User: Which surface does this minibinder cover on its target, a GatB/Yqey domain protein from the Microgenomates group?

Target, possibly one domain of the protein: MIAKTLQTKIGEAMKAHDETRTSTLRLLLSAFNYEQINKQHDLTEEEELAVIRREAKKRKEAVEMYKGAGADDRATKEEAELAILQEYLPPEMGEEELAKIIDEAFTQRKSSRIC

Starting binder: MSRRSSSESAGLFLAVVEAYARELAEYRGFEPAEAFLEALIELMLRAVDLGYPEEVIDEYFRAAREFVREQGYSDAAARAVDYLERKVREALRQ

Backbone model:
């Protein structure tokens, strides 16, 4: 469970004087606690990943907003927080790869029906 | 009433998709969004083959999009669900 290791990771970041990592991981721990209260049970690993993905998406949207407004310093801060959250996430597949999966499934369906 | 029935059916459908996606991720090594998409494709095509009404299929796609949003999957994953819906609608119009 990611939540169980987060306290240790926060302590390590504090010892390293990594202020951005410390604050980012504290916010993530708070997001886990809030989600746990809402669901009324301990989070599964899949539920933890969903929380992390939602927090990362907030940063992606903030980066776009700040860059569009010319606030590059704020965009850079959001990018740093995003990078920390992405350390906990598996790589994501691109749109072309996902579309290929869909096309192959429909091709396979056609081949089955021909036989 | 039928809206409520469709919503309850969509909830059950998505629960099955999620269970199968978890199996794919664990035993096939798929990433979560890929596993979800693979499971969604199989179960959606099964629903189409069984002759499910278009209204029910529509509710299933709405539930899938909400799930993608709740999980925080990428914009690419969201667009893949849109693409799948287009392919399914084309298949229904044959």
């Amino acid at each position: 469970m990611i939540a169980k290791t987060l306290q240790t990771k926060i302590g390590e970041a504090m010892k390293a004087h990594d202020e951005t990592r410390t604050s980012t991981l504290r916010l993530l721990l708070s997001a886990f606690n809030y989600e746990q209260i809402n669901k009324q049970h301990d989070l599964t690993e899949e539920e933890e990943l969903a929380v992390i993905r939602r927090e990362a998406k907030k940063r992606k949207e903030a980066v776009e907003m700040y860059k569009g407004a010319g606030a590059d310093d704020r965009a850079t801060k959001e990018e740093a927080e995003l990078a920390i959250l992405q350390e906990y996430l598996p790589p994501e597949m691109g749109e072309e790869e996902l579309a290929k999966i869909i096309d192959e499934a429909f091709t396979q369906r056609k081949s089955s029906r021909i036989c | 009433m039928s809206r409520r029935s469709s919503s309850e059916s969509a909830g059950l459908f998505l629960a099955v998709v999620e269970a199968y996606a978890r199996e794919l991720a664990e035993y096939r090594g798929f990433e979560p969004a890929e596993a979800f998409l693979e499971a969604l494709i199989e179960l959606m095509l099964r629903a189409v083959d069984l002759g499910y009404p278009e209204e029910v299929i529509d509710e299933y796609f709405r539930a899938a999009r909400e799930f993608v949003r709740e999980q925080g999957y990428s914009d690419a994953a969201a667009r893949a669900v849109d693409y799948l819906e287009r392919k399914v609608r084309e298949a229904l119009r044959q």

Model: It covers helical target residues from E46 to K57, a loop around P90 and M93, and a helical stretch from E95 onward. All structures and binding effects here are model predictions, so experiments might show something different.

User: What does L45I do to the binder?

Model: L45, in binder helix 2, rests against target F106 and R109. With isoleucine, predicted binding is weaker. No reliable pose emerges; branching next to the backbone may suit this spot less well than leucine's shape.

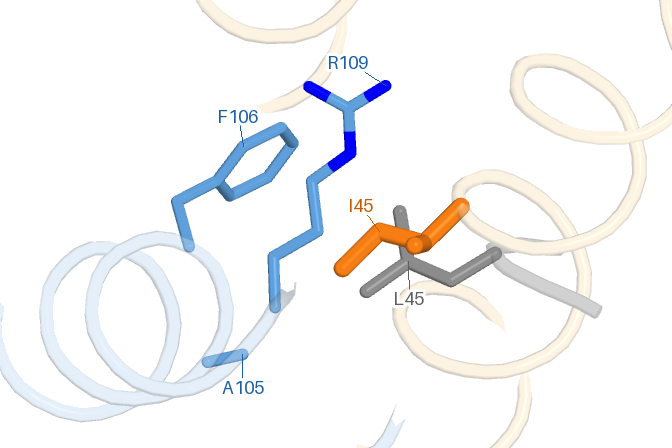
L45I near target A105, F106 and R109, with the old side chain gray, the new one orange and target residues blue. Only one of the repeated predictions is pictured each time, with dashes for its possible hydrogen bonds; the text follows the consensus of the predictions, so the two can differ.

User: And K87S, in helix 4?

Model: K87 lies against target F106. The modelled interaction gets weaker, and the binder's placement becomes uncertain. Serine is probably too short to cover the ring as lysine's hydrocarbon stem does.

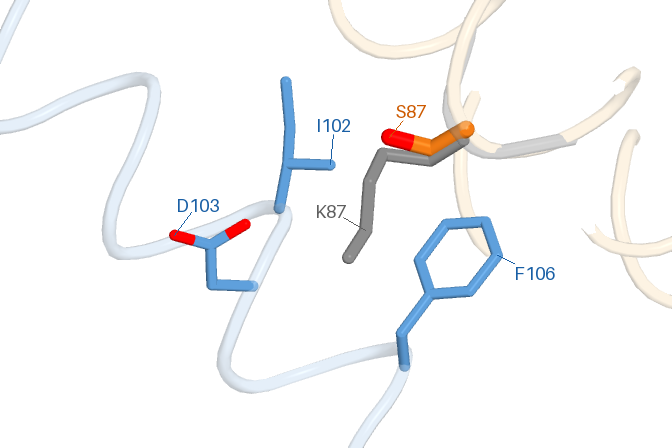
K87S near target I102, D103 and F106.

User: What about E18R, in helix 1?

Model: E18 has no lasting contact with the target. This variant is expected to be a stronger binder and becomes the reference. R18 makes no lasting contact either, so any explanation is tentative, but a positive charge may be more welcome near target E46.

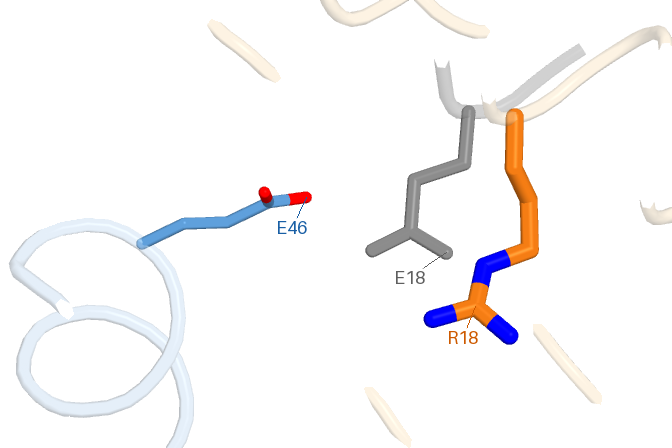
E18R with target E46.

User: How do V48Y, V81I and Y83R fare together?

Model: V48 grazes target R109, and V81 makes no persistent contact. Y83, in helix 4, packs against target A99, I102 and D103, hydrogen-bonding to the last. Predicted binding is weaker. Y48 leans on R109, I81 still has no partner, and R83 keeps A99 and I102 while forming a salt bridge with D103. Losing the ring may outweigh these gains, but no substitution is isolated.

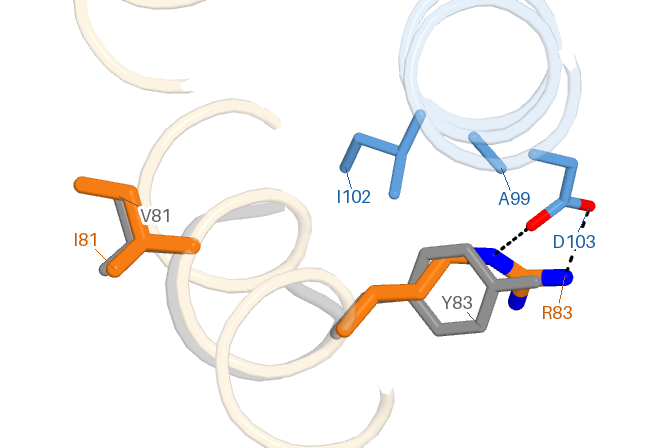
Y83R and V81I with target A99, I102 and D103.

User: What happens with I41Y?

Model: I41, in helix 2, nestles against target I101 and I102. The modelled interaction gets much weaker, with no dependable pose. A bulky, polar-tipped ring probably fits poorly against these aliphatic side chains.

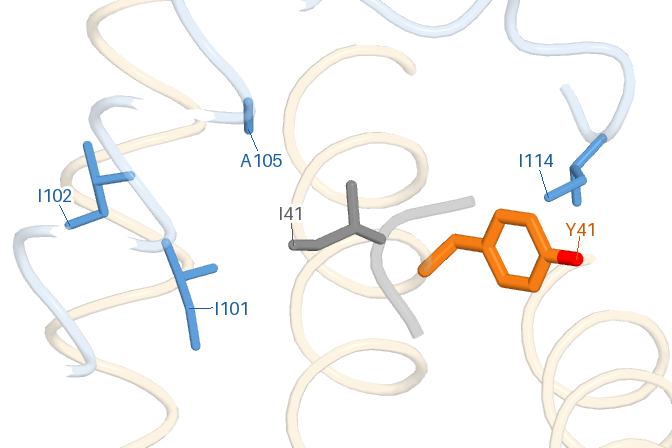
I41Y near target I101, I102, A105 and I114.

User: And E70A, in helix 3?

Model: E70 forms a backbone hydrogen bond with target R54. The variant is expected to be a weaker binder. That bond survives with alanine, so the contacts do not explain the result, though glutamate may offer longer-range attraction to this basic patch.

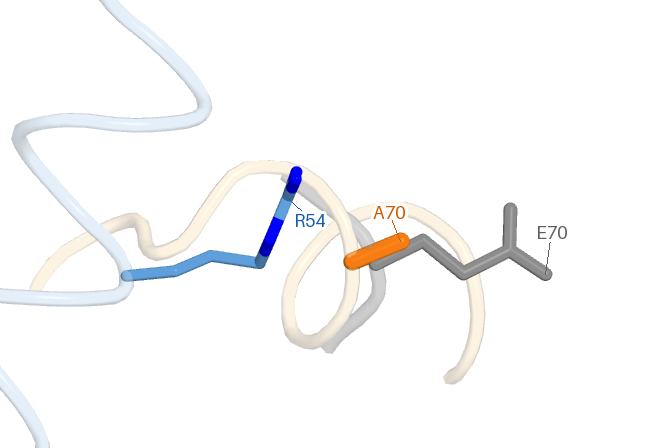
E70A with target R54.

User: What if I41Y comes with Q71T and Y73F?

Model: I41 touches target I101 and I102, while Q71 in helix 3 hydrogen-bonds to target R53 and loop residue Y73 lies against it. Predicted binding is much weaker, and the pose is unresolved. I41Y alone has a similarly large effect, so this says little about the other substitutions.

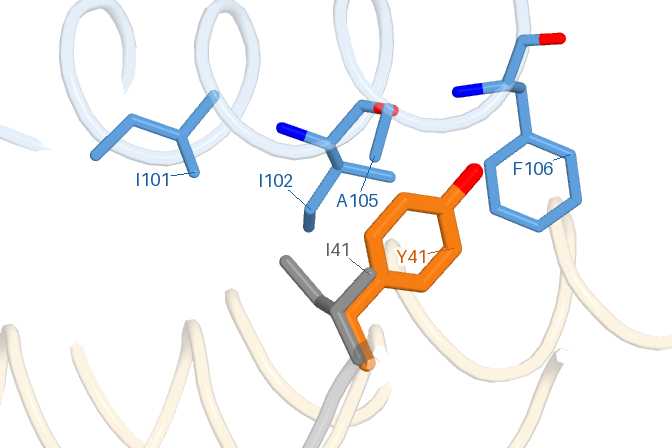
I41Y near target I101, I102, A105 and F106, with the variant laid onto the earlier design's pose.

User: What about A76L, A80G and V88I?

Model: In helix 4, A76 meets target E95, A80 meets L98, and V88 brushes F106. The modelled interaction gets far weaker, with no trustworthy placement. Leucine could crowd the interface, or glycine could loosen the helix, but their effects cannot be separated.

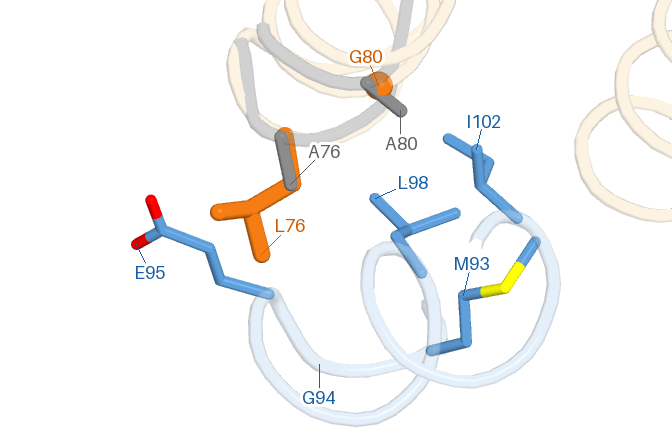
A76L and A80G near target M93, G94, E95, L98 and I102.

User: How does the binder respond to L45F, D49I and E70T?

Model: L45 contacts target F106 and R109, D49 in helix 2 pairs with R109, and E70 has its backbone bond to R54. Predicted binding is weaker. F45 and T70 preserve those contacts, but I49 loses the salt bridge. Binder E42 now pairs with R109, and binder I41 shifts from target I101 to A105. The lost acidic side chains or the altered packing could be responsible.

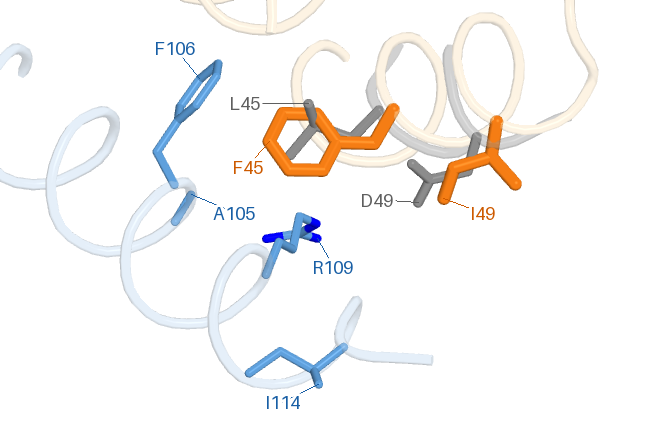
L45F and D49I with target A105, F106, R109 and I114.

User: What does Y73F do alone?

Model: Y73 lies against target R53. The modelled interaction gets stronger, making this the reference. F73 still covers R53, suggesting that the ring does the useful work and the hydroxyl is dispensable.

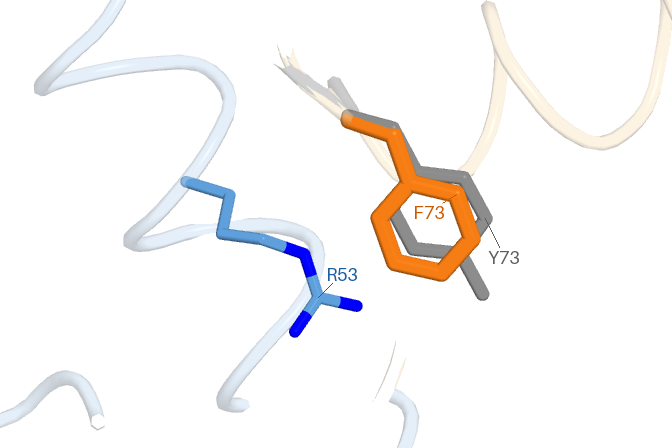
Y73F with target R53.

User: And L37F, L45M and F73D together?

Model: L37, in helix 2, touches target L98 and I102; L45 touches F106 and R109; F73 covers R53. The variant is expected to be a much weaker binder, and it has no reliable pose. Aspartate could in principle pair with arginine, but removing the ring while reshaping the nonpolar face of helix 2 may disrupt too much packing.

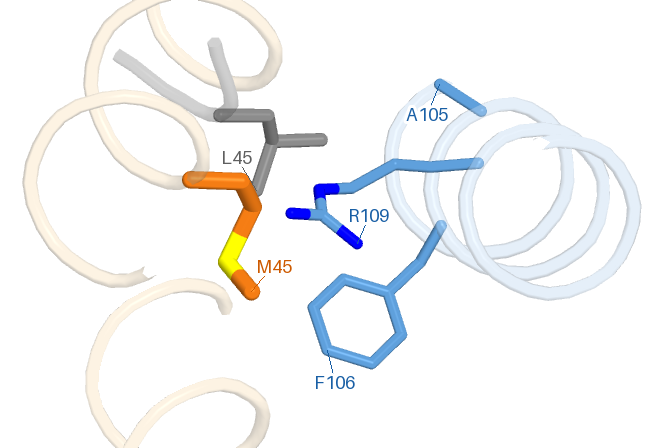
L45M near target A105, F106 and R109.

User: What about A77L, in helix 4?

Model: A77 only just reaches target L98. Predicted binding is stronger, and the substitution joins the reference. L77 packs against L98, and binder L37 gains contact with target I101. The larger side chain probably fills spare room beside this hydrophobic patch.

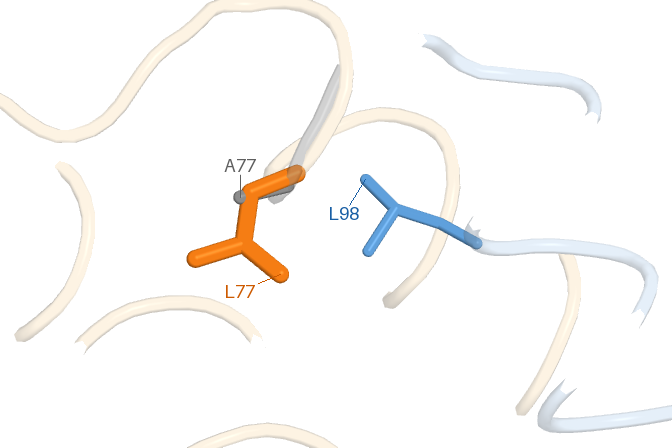
A77L with target L98.

User: How do R79E, A80Q and Y83V fare?

Model: Along helix 4, R79 forms a salt bridge with target E95, A80 meets L98, and Y83 spans A99, I102 and D103. The modelled interaction gets much weaker, leaving the pose uncertain. Charge repulsion at E95, a polar group against L98 and the missing ring are all plausible contributors.

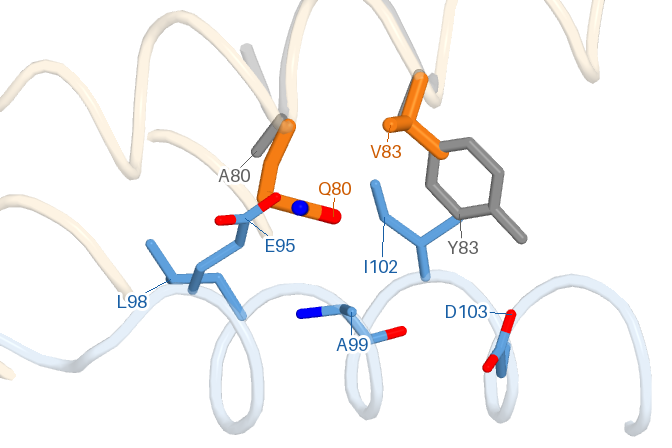
Y83V and A80Q near target E95, L98, A99, I102 and D103.

User: What of D49E, F73Y and Y83R?

Model: D49 pairs with target R109, F73 covers R53 and has a backbone hydrogen bond with K57, and Y83 contacts A99, I102 and D103. This is expected to be a weaker binder. E49 loses the salt bridge, and Y73 keeps R53 but lacks the K57 bond. R83 retains A99 and I102 and pairs with D103, as binder K87 now does. The new charge pairs apparently fail to compensate, though no single substitution can be blamed.

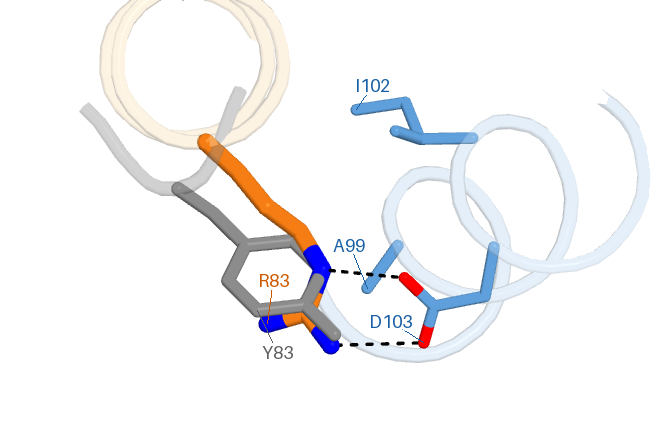
Y83R with target A99, I102 and D103.

User: And E26R, F30L and E38R?

Model: E26 in helix 1 and F30 in a loop have no persistent target contacts; E38, in helix 2, leans on target I101. Predicted binding is stronger, and all three enter the reference. R26 and L30 remain without partners, R38 keeps I101, and binder D49 gains a salt bridge with target R113. That bridge or the more positive charge may help, but the credit cannot be divided.

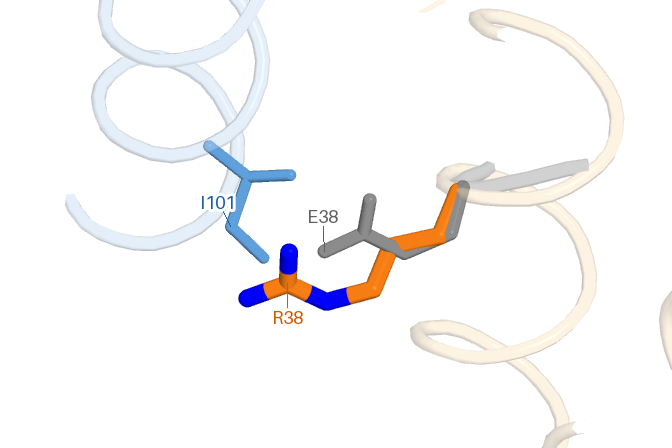
E38R with target I101.

User: What does E34W do?

Model: E34, in helix 2, rests on target M93 and I101. The modelled interaction gets weaker. W34 touches the same residues, but binder L37 loses I101, suggesting that the large ring disturbs neighbouring packing.

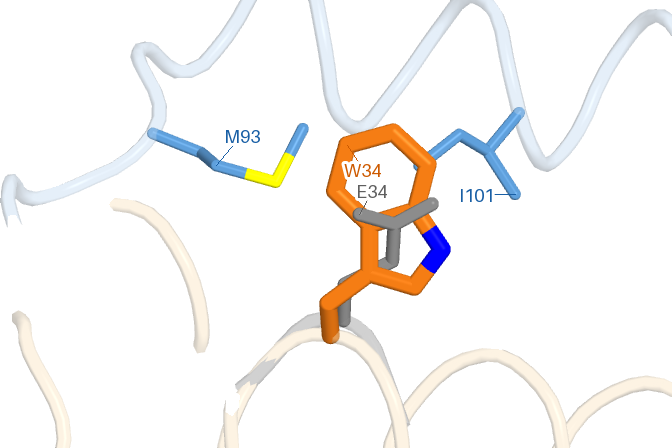
E34W with target M93 and I101.

User: And F73A?

Model: F73 covers target R53 and has the backbone bond with K57. Predicted binding is far weaker. A73 hardly reaches R53, binder Q71 loses its hydrogen bonding to R53, and binder D49 loses R113, while binder A76 picks up target G94. The ring probably helps position the binder well beyond its own contact.

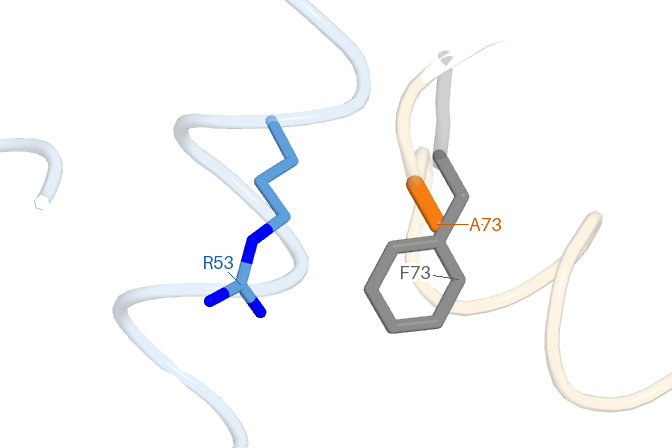
F73A with target R53.

User: Which design comes out best overall?

Model: The reference carrying E18R, E26R, F30L, E38R, Y73F and A77L. It is expected to be a much stronger binder than the start, and its interface is modelled with confidence.

Final binder: MSRRSSSESAGLFLAVVRAYARELARYRGLEPAEAFLRALIELMLRAVDLGYPEEVIDEYFRAAREFVREQGFSDALARAVDYLERKVREALRQ

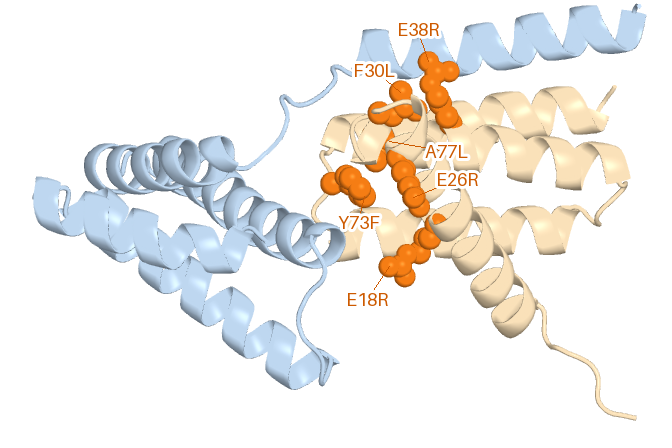
The final complex, with the target pale blue, the binder pale orange and side chains that differ from the start as orange spheres.

User: So what does this target want from a binder?

Model: The predictions favor well-fitted nonpolar side chains against target L98, I101, I102 and F106. On the binder, that means I41, L45 and L77, supported by L37, L84 and the long stem of K87. Target R53 favors a ring at binder position 73, with phenylalanine ahead of tyrosine.

Around this core, the best design pairs binder R22, D49, D75 and R79 with target E46, R109/R113, K57 and E95, respectively. The predictions also favor arginine at binder position 18 and glutamate at 70, for less clear reasons. Keeping D49, A80 and Y83 looks prudent, although they change only in combinations.

The predictions argue against bulky rings at binder positions 34 and 41, isoleucine at 45, and short side chains at 73 and 87. Extra size appears useful where there is room, as at 77, and costly where it disturbs existing packing.